# Nanobody variants against a bacterial guanylate cyclase domain-containing protein

The starting design is a 117-residue nanobody that sits against the N-terminal loop and two helical stretches of a bacterial guanylate cyclase domain-containing protein.

Target sequence, possibly one domain of the protein: MTSMNEDIAKNIVFDKLLGENSIPVRLRTKSSFSMGEIKILYHALDFLIDFYQEKTEIPKKLALVFVDVYGAFSFREGMYDKKMLNELEDIGIELQDKATQLLS

Starting nanobody: EVQLVESGGGLVQPGRSLTLSCAASGFTSDIGMAGWYRQAPGKQRELVAAIVQKYTDYADSVKGRFTISRDNAKNSIYLQMNSLRPEDTALYYCAATEEDDFDEEYWGQGTQVTVSS

Predicted complex (target, then binder):
């Protein structure tokens, strides 16, 4: 038994990726986020991948999160410095890989 | 050496309150996930409350009466227990991970809470 559960994991994913205070919105408004937020988001997704491994259905809201997750972390040159743009792209790639695992 | 030490348990009358504390020592990073569990005699251990960053969840039997919180500066986790009932009688354990290693969950030795007239 673990302190992470489906409800907490879904709320983390929804808050971090979907809605007014999500990381994608903060990136577009030049607000900050932390790598600690990314770490816990990855862990919540990994929990959900395992939780749904044997299931054939997922909540529609959870699926909605991934509709444009890669694009959410892609920006035109000049919007961030080159190092930051590469880091954001790496996050988007990792999130897309986790979405693929969750939906497979 | 990593240790979690619970405190704050005791014997109280129904309707009263207790605050449980859990001090984490030996962590090299902030607390990642944390929770309070309880085990009554002859029953399986059950999750009472969980906290990951600002996100919390509670067992239905304690929702509205118990509140989990954390203080990263003190590496501590708390359980405020209000309106205690005899069925809350149990050995209460804290569990937590480091932020950098969510797969390694540490456990305390437990603190007894007894709610009786």
């Amino acid at each position: 038994m673990t302190s992470m559960n489906e409800d907490i994991a879904k709320n983390i994913v929804f808050d971090k990726l979907l809605g007014e205070n999500s990381i994608p919105v903060r990136l577009r408004t030049k607000s900050s986020f932390s790598m600690g937020e990314i770490k816990i988001l990855y862990h919540a997704l990994d929990f959900l991948i395992d939780f749904y491994q044997e299931k054939t259905e997922i909540p529609k809201k959870l699926a909605l999160v991934f509709v444009d997750v890669y694009g959410a972390f892609s920006f035109r040159e000049g919007m961030y410095d080159k190092k930051m743009l590469n880091e954001l792209e790496d996050i988007g790639i990792e999130l897309q890989d986790k979405a693929t695992q969750l939906l497979s | 050496e990593v240790q979690l030490v619970e405190s704050g348990g005791g014997l109280v009358q129904p309707g009263r309150s207790l605050t449980l504390s859990c001090a984490a020592s030996g962590f090299t990073s902030d607390i990642g996930m944390a929770g309070w569990y309880r085990q009554a005699p002859g029953k399986q251990r059950e999750l009472v409350a969980a906290i990951v960053q600002k996100y919390t969840d509670y067992a239905d039997s304690v929702k509205g009466r118990f509140t989990i919180s954390r203080d990263n500066a003190k590496n501590s986790i708390y359980l405020q227990m209000n309106s205690l009932r005899p069925e809350d009688t149990a050995l209460y354990y804290c569990a937590a991970t480091e932020e950098d290693d969510f797969d390694e969950e540490y456990w305390g030795q437990g603190t007894q809470v007894t709610v009786s007239s």

Numbering is sequential along each chain and follows no antibody scheme. In the binder's CDR2, V52 and Y55 cover target I8 and I12, while F102 in CDR3 rests on target I40 and H43. Binder M33 meets target M4 and H43, and binder G35, Y37 and E105 hydrogen-bond to target S3.

Every structure here is predicted, and every outcome is computed from those models rather than measured.

## Trial 1: Y55F

Binder Y55 lies against target I8, N11, I12 and D15 and hydrogen-bonds to D15. With phenylalanine in its place, the modelled interface improves, and this variant becomes the current lead. F55 keeps the same neighbors without the hydrogen bond, suggesting that the ring matters more than the hydroxyl.

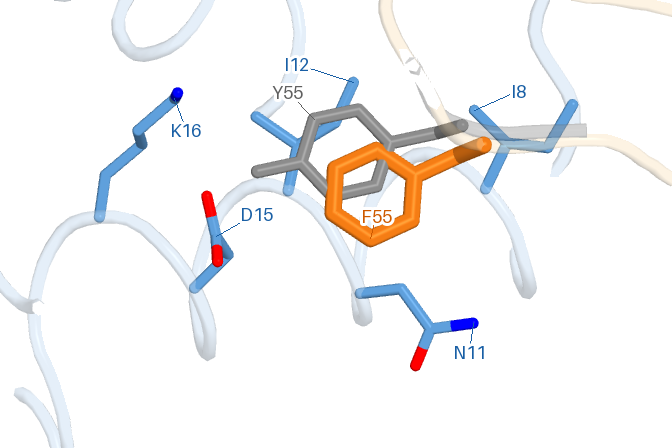
Y55F, with the old side chain gray, the new one orange and target I8, N11, I12, D15 and K16 blue. The close-ups each come from a single predicted structure, whose polar contacts are dashed; a bond that most other predictions lack is treated as absent in the text.

## Trial 2: F55M

Methionine replaces the ring that covers target I8, N11, I12 and D15. Predicted affinity is lower, so F55 stays. M55 loses I8 but holds the rest, and its flexible chain probably covers this helix less well than a flat ring does.

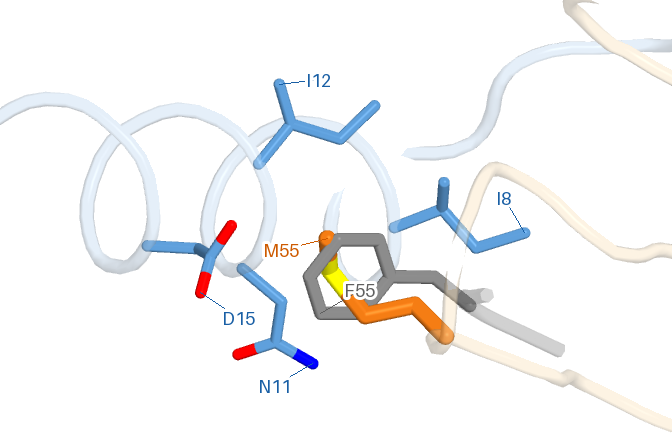
F55M beside target I8, N11, I12 and D15.

## Trial 3: D103N

This change removes the charge from binder D103, which only grazes target H43. It is predicted to be harmless but brings no gain, and the lead stands. N103 makes the same faint contact, so the charge seems to matter little.

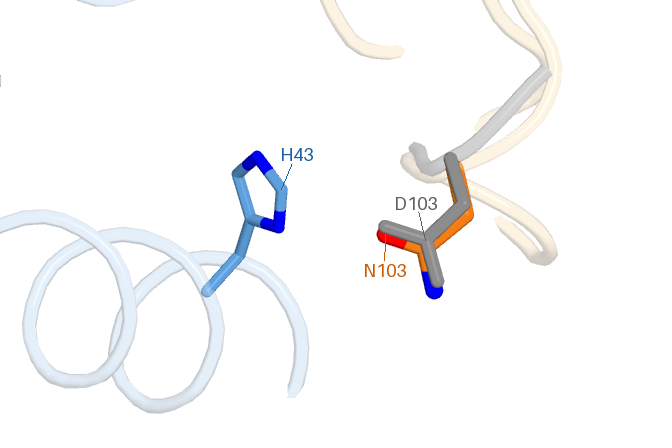
D103N near target H43.

## Trial 4: T56S+A95K+D100P+E105Y

Binder T56 and A95 brush target I8 and S3, respectively. Binder D100 forms a salt bridge with target K39, and E105 hydrogen-bonds to target S3. Together the changes are predicted to impair binding severely, and none is kept. The variant cannot be placed reliably, so its contacts are unknown. A crowded lysine, a proline-constrained CDR3 or the missing salt bridge could each contribute.

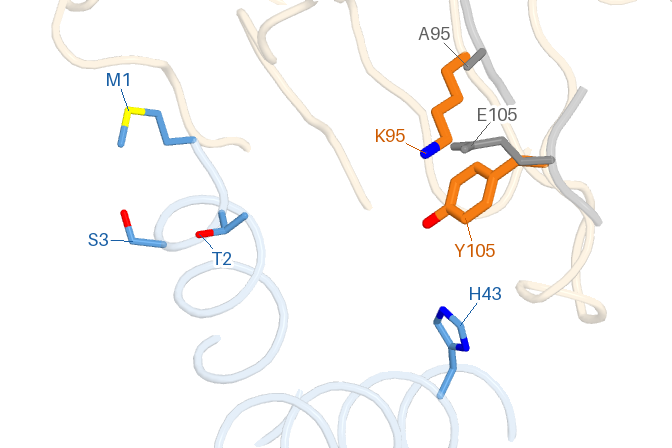
E105Y and A95K with target M1, T2, S3 and H43.

## Trial 5: V52L+K54R+F102D

Binder V52 nestles among target I8, I12 and I40, K54 pairs with target D15, and F102 covers target K39, I40 and H43. The combination is far inferior by the score and is dropped. No dependable binding geometry emerges. Putting a carboxylate against target I40 is a plausible cost, but the two conservative changes cannot be cleared.

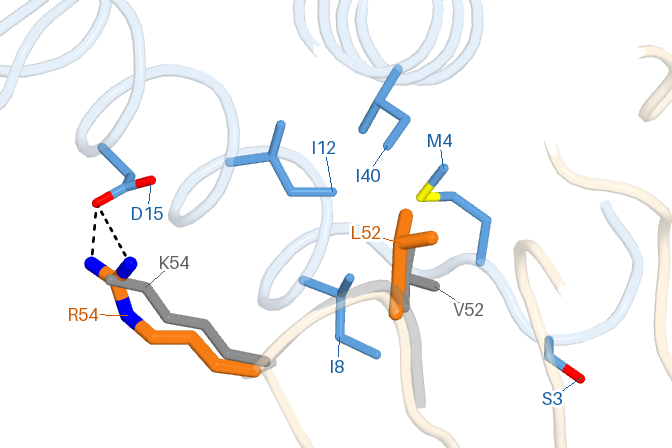
V52L and K54R among target S3, M4, I8, I12, D15 and I40.

## Trial 6: D57Y

Binder D57 hydrogen-bonds to target N5 and touches I8, close to the target's like-charged D7. Tyrosine leaves predicted affinity about level, and D57 stays. Y57 leans on target N5 and I8 with neither the repulsion nor the hydrogen bond, while binder D100 loses its bridge to target K39. The gains and losses may cancel.

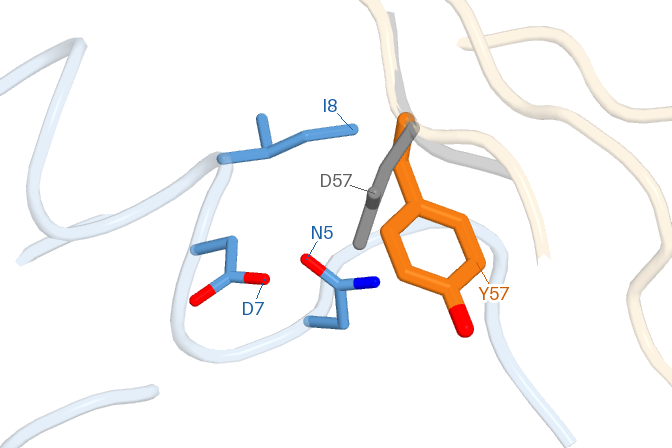
D57Y next to target N5, D7 and I8.

## Trial 7: F102L

Leucine replaces the CDR3 ring that rests on target K39, I40 and H43. The change is predicted to be helpful and enters the current lead. L102 touches the same residues, so the contacts alone do not explain the gain. Its smaller, branched shape may fit the helix more comfortably.

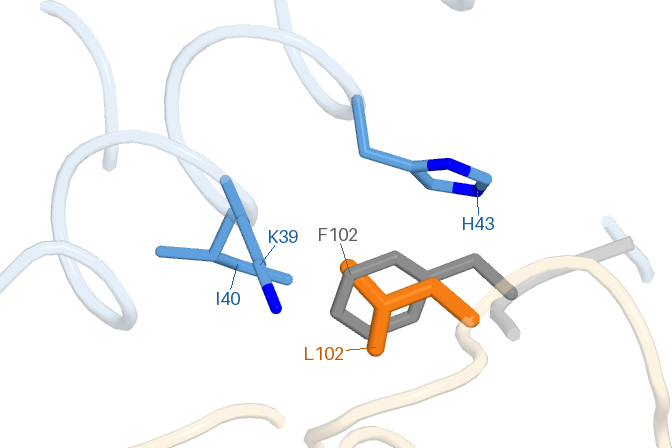
F102L against target K39, I40 and H43.

## Trial 8: D100E

Binder D100, the salt-bridge partner of target K39, grows by one methylene. The modelled interface neither improves nor deteriorates appreciably, and the lead keeps aspartate. E100 forms the same bridge, probably because the flexible lysine accommodates either length.

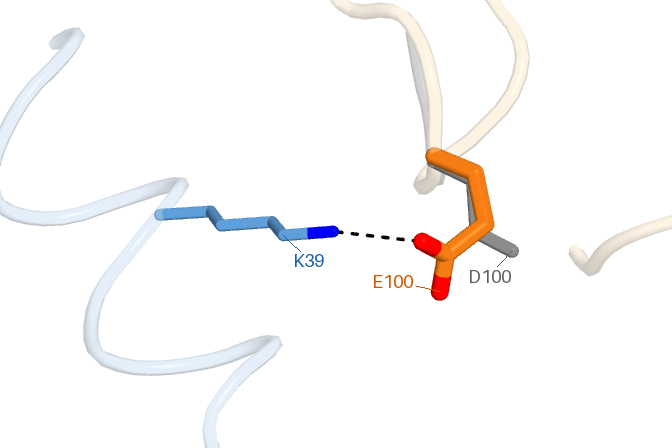
D100E with target K39.

## Trial 9: T56Y+A95L+D103W

Binder T56, A95 and D103 make only glancing contact with target I8, S3 and H43, respectively, and each becomes bulkier. Predicted affinity is much lower, leaving the lead as it is. The model finds no trustworthy placement. Both variants that enlarge A95 fare very poorly, which hints at limited room there, though neither isolates that change.

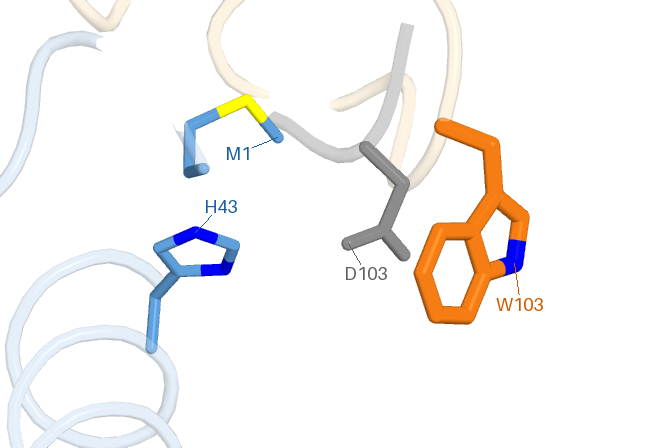
D103W near target M1 and H43, with the variant laid onto the earlier design's pose.

## Trial 10: V52W+F55S+D57T+L102Y

In the current lead, V52 contacts target I8, I12 and I40, and F55 covers target N11, I12 and D15. Binder D57 bonds to target N5, while L102 meets target K39, I40 and H43. The modelled interface deteriorates sharply, and the set is discarded. With the pose uncertain, one can only suspect that tryptophan overfills the valine's site or that serine leaves the helix uncovered.

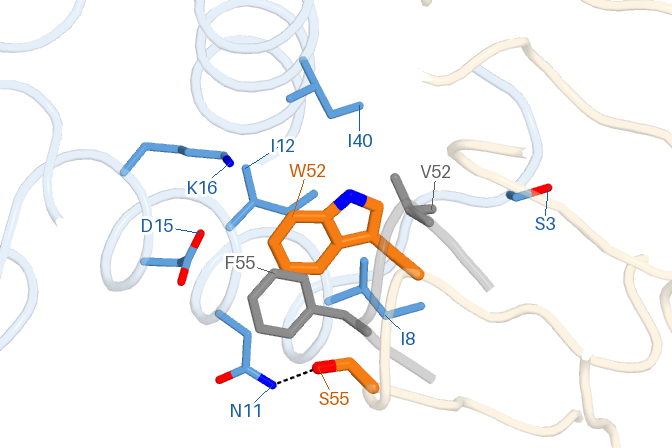
V52W and F55S with target S3, I8, N11, I12, D15, K16 and I40.

## Trial 11: E105Y

Binder E105 now touches target M1 and hydrogen-bonds to T2. On its own, tyrosine is about equal by the score and is not adopted. Y105 lies along target T2 and S3, bonding to T2 and the S3 backbone. This tolerance suggests that E105Y alone does not account for trial 4.

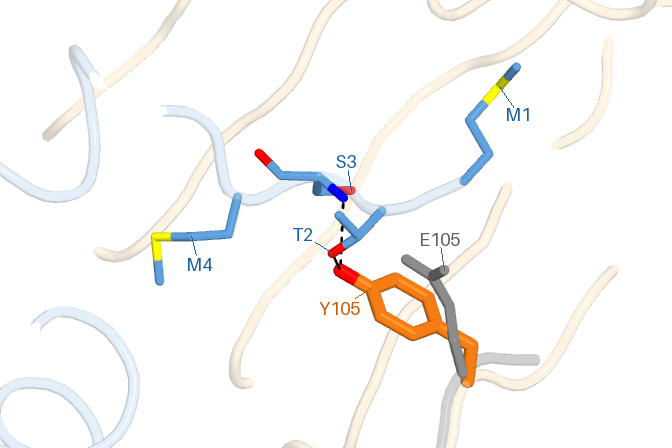
E105Y alongside target M1, T2, S3 and M4.

## Trial 12: Q53E+F55Y+T56S+L102A

Binder Q53 hydrogen-bonds to target K16 and touches I40, and T56 skims target I8. F55 sits on target N11, I12 and D15, and L102 on target K39, I40 and H43. The set is predicted to improve binding and becomes the current lead.

E53 forms a salt bridge with target K16 and contacts I12, although the target's acidic D15 is close. Y55 adds target I8, S56 stays peripheral, and A102 keeps target K39 and I40, with a backbone hydrogen bond to H43. Binder D101 and D103 take over target K39 from D100, and M33 gains target T2. Meanwhile V52 loses target I40 and K54 its bridge to target D15. The new pairing with K16 may drive the gain, but no variant isolates it.

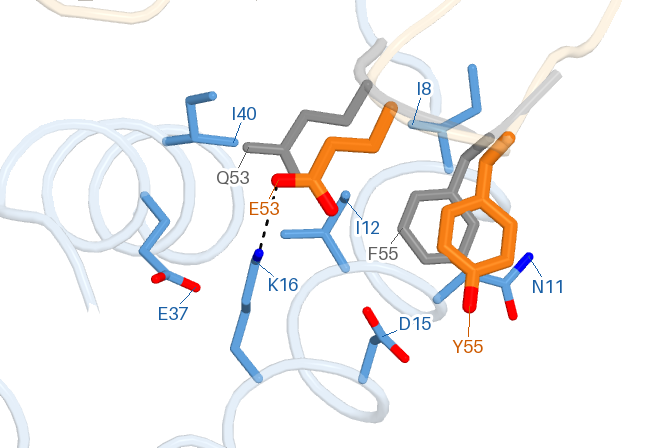
F55Y and Q53E with target I8, N11, I12, D15, K16, E37 and I40.

## Trial 13: Y55F+E99V+A102L

Binder Y55, on target I8, N11, I12 and D15, returns to phenylalanine, and A102, by target K39, I40 and H43, returns to leucine. Binder E99, which scarcely reaches target G36, becomes valine. This variant is superior by the score and takes over as the current lead, retaining E53 and S56.

V99 settles against target G36 and I40, L102 rests on target K39, I40 and H43, and F55 gives up target I8. The salt bridges of binder K54 and D100 return, while that of D101 goes. Added nonpolar coverage around target I40 is a likely benefit, though the valine's share cannot be separated from the reversions.

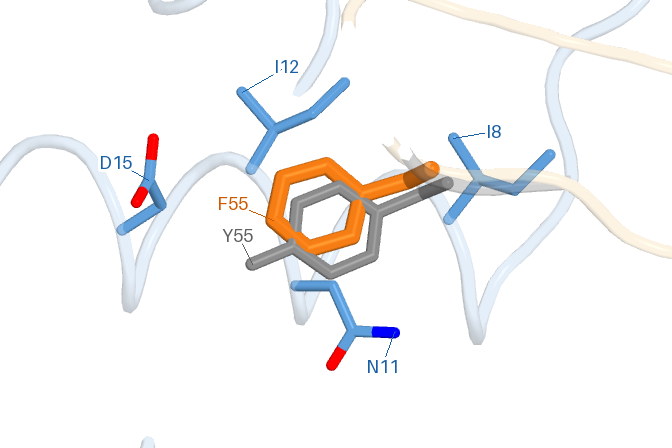
Y55F against target I8, N11, I12 and D15.

## Trial 14: E105T

Threonine shortens binder E105, which in this lead rests against target M1. Predicted affinity is essentially unchanged, and E105 remains. T105 hardly reaches M1, so that contact appears to contribute little.

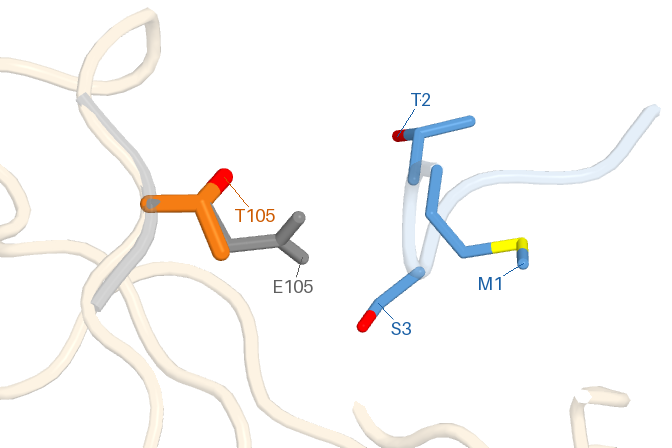
E105T near target M1, T2 and S3.

## Trial 15: F55P

Proline replaces the binder's ring over target N11, I12 and D15. The change is predicted to be very harmful, and F55 is retained. P55 has no persistent contact with the target, and binder V52 loses target I8 and I12, although S56 now meets I8. Beyond removing the ring, proline probably distorts CDR2, which would explain why the damage spreads.

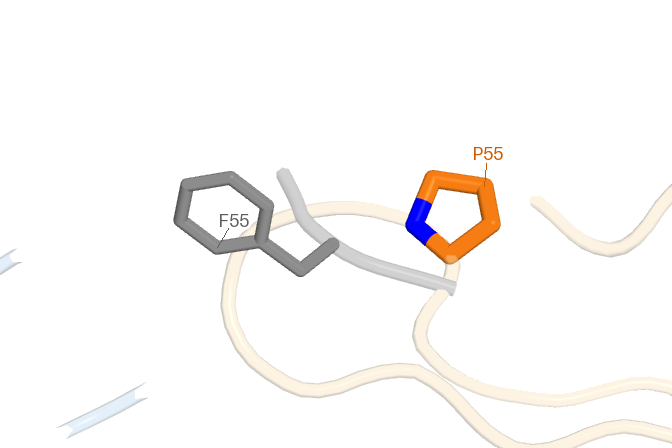
F55P, with the old binder laid onto the new pose.

## Trial 16: D57E+L102I+D103E

Binder D57 bonds to target N5 beside D7 and I8, L102 spans target K39, I40 and H43, and D103 lightly brushes target H43. Under these conservative changes the modelled interface deteriorates, so the lead holds. E57 loses the hydrogen bond yet stays near target D7, I102 keeps only target H43, and E103 approaches the target's acidic D46. Any of these could contribute to the decline.

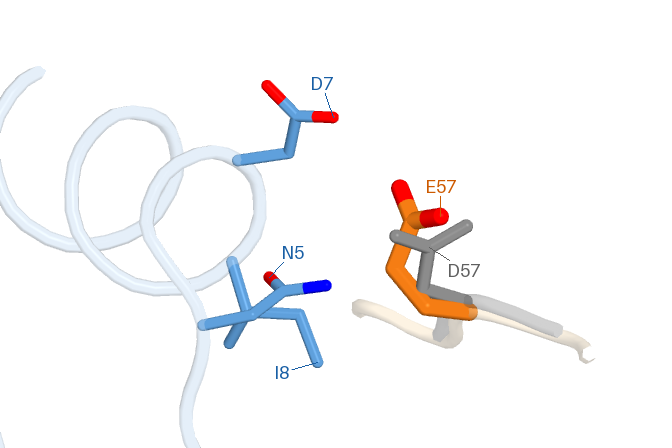
D57E beside target N5, D7 and I8.

## Trial 17: L102Y

Tyrosine replaces the leucine lying across target K39, I40 and H43. It is predicted to impair binding and is not carried forward. Y102 keeps those neighbors and binder E105 gains hydrogen bonds to target S3, but V99 loses target G36 and I40. The larger ring may displace the valine, consistent with the earlier preference for leucine over phenylalanine.

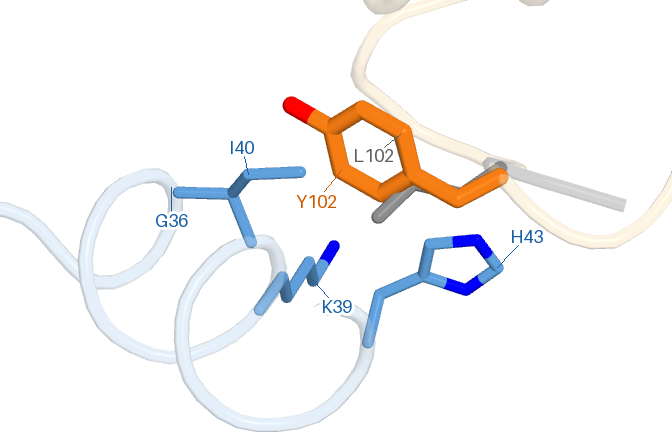
L102Y with target G36, K39, I40 and H43.

## Q53E+Y55F+T56S+E99V+F102L

The best design of the series is the lead from trial 13. It is far superior to the start by the score, and its interface is predicted with confidence.

Final sequence: EVQLVESGGGLVQPGRSLTLSCAASGFTSDIGMAGWYRQAPGKQRELVAAIVEKFSDYADSVKGRFTISRDNAKNSIYLQMNSLRPEDTALYYCAATEVDDLDEEYWGQGTQVTVSS

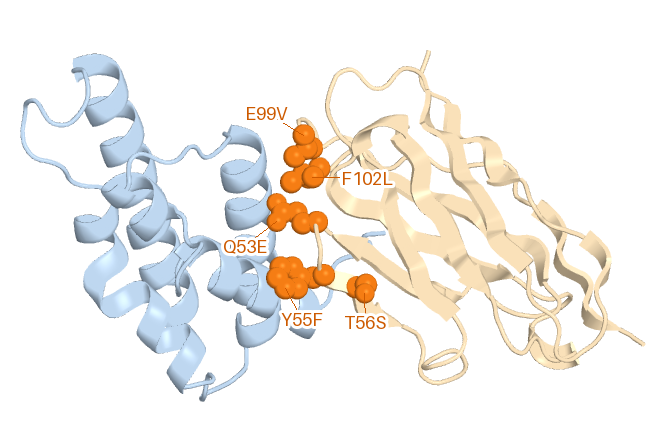
The whole final complex, with the target pale blue, the binder pale orange and side chains that differ from the start as orange spheres.

## What the target wants from a binder

The predictions favor closely fitted nonpolar side chains over target I8, I12 and I40. In the binder's CDR2, that means an aromatic ring at 55, preferably phenylalanine, supported by V52. In CDR3, leucine at 102 outranks both phenylalanine and tyrosine. V99 extends that patch, although it is tested only in combination.

Around this core, the best model pairs binder E53 with target K16, K54 with target D15, and D100 with target K39, where glutamate also serves. Binder M33, A34, A50 and D57 hold the target's N-terminal loop. Binder positions 57, 103 and 105 tolerate the single changes tried, without gain.

The predictions argue against methionine and especially proline at 55, and against aromatic bulk at 102. More tentatively, because the evidence comes from combined changes, they disfavor enlarging binder V52 or A95, putting proline at 100 or placing an acid at 102.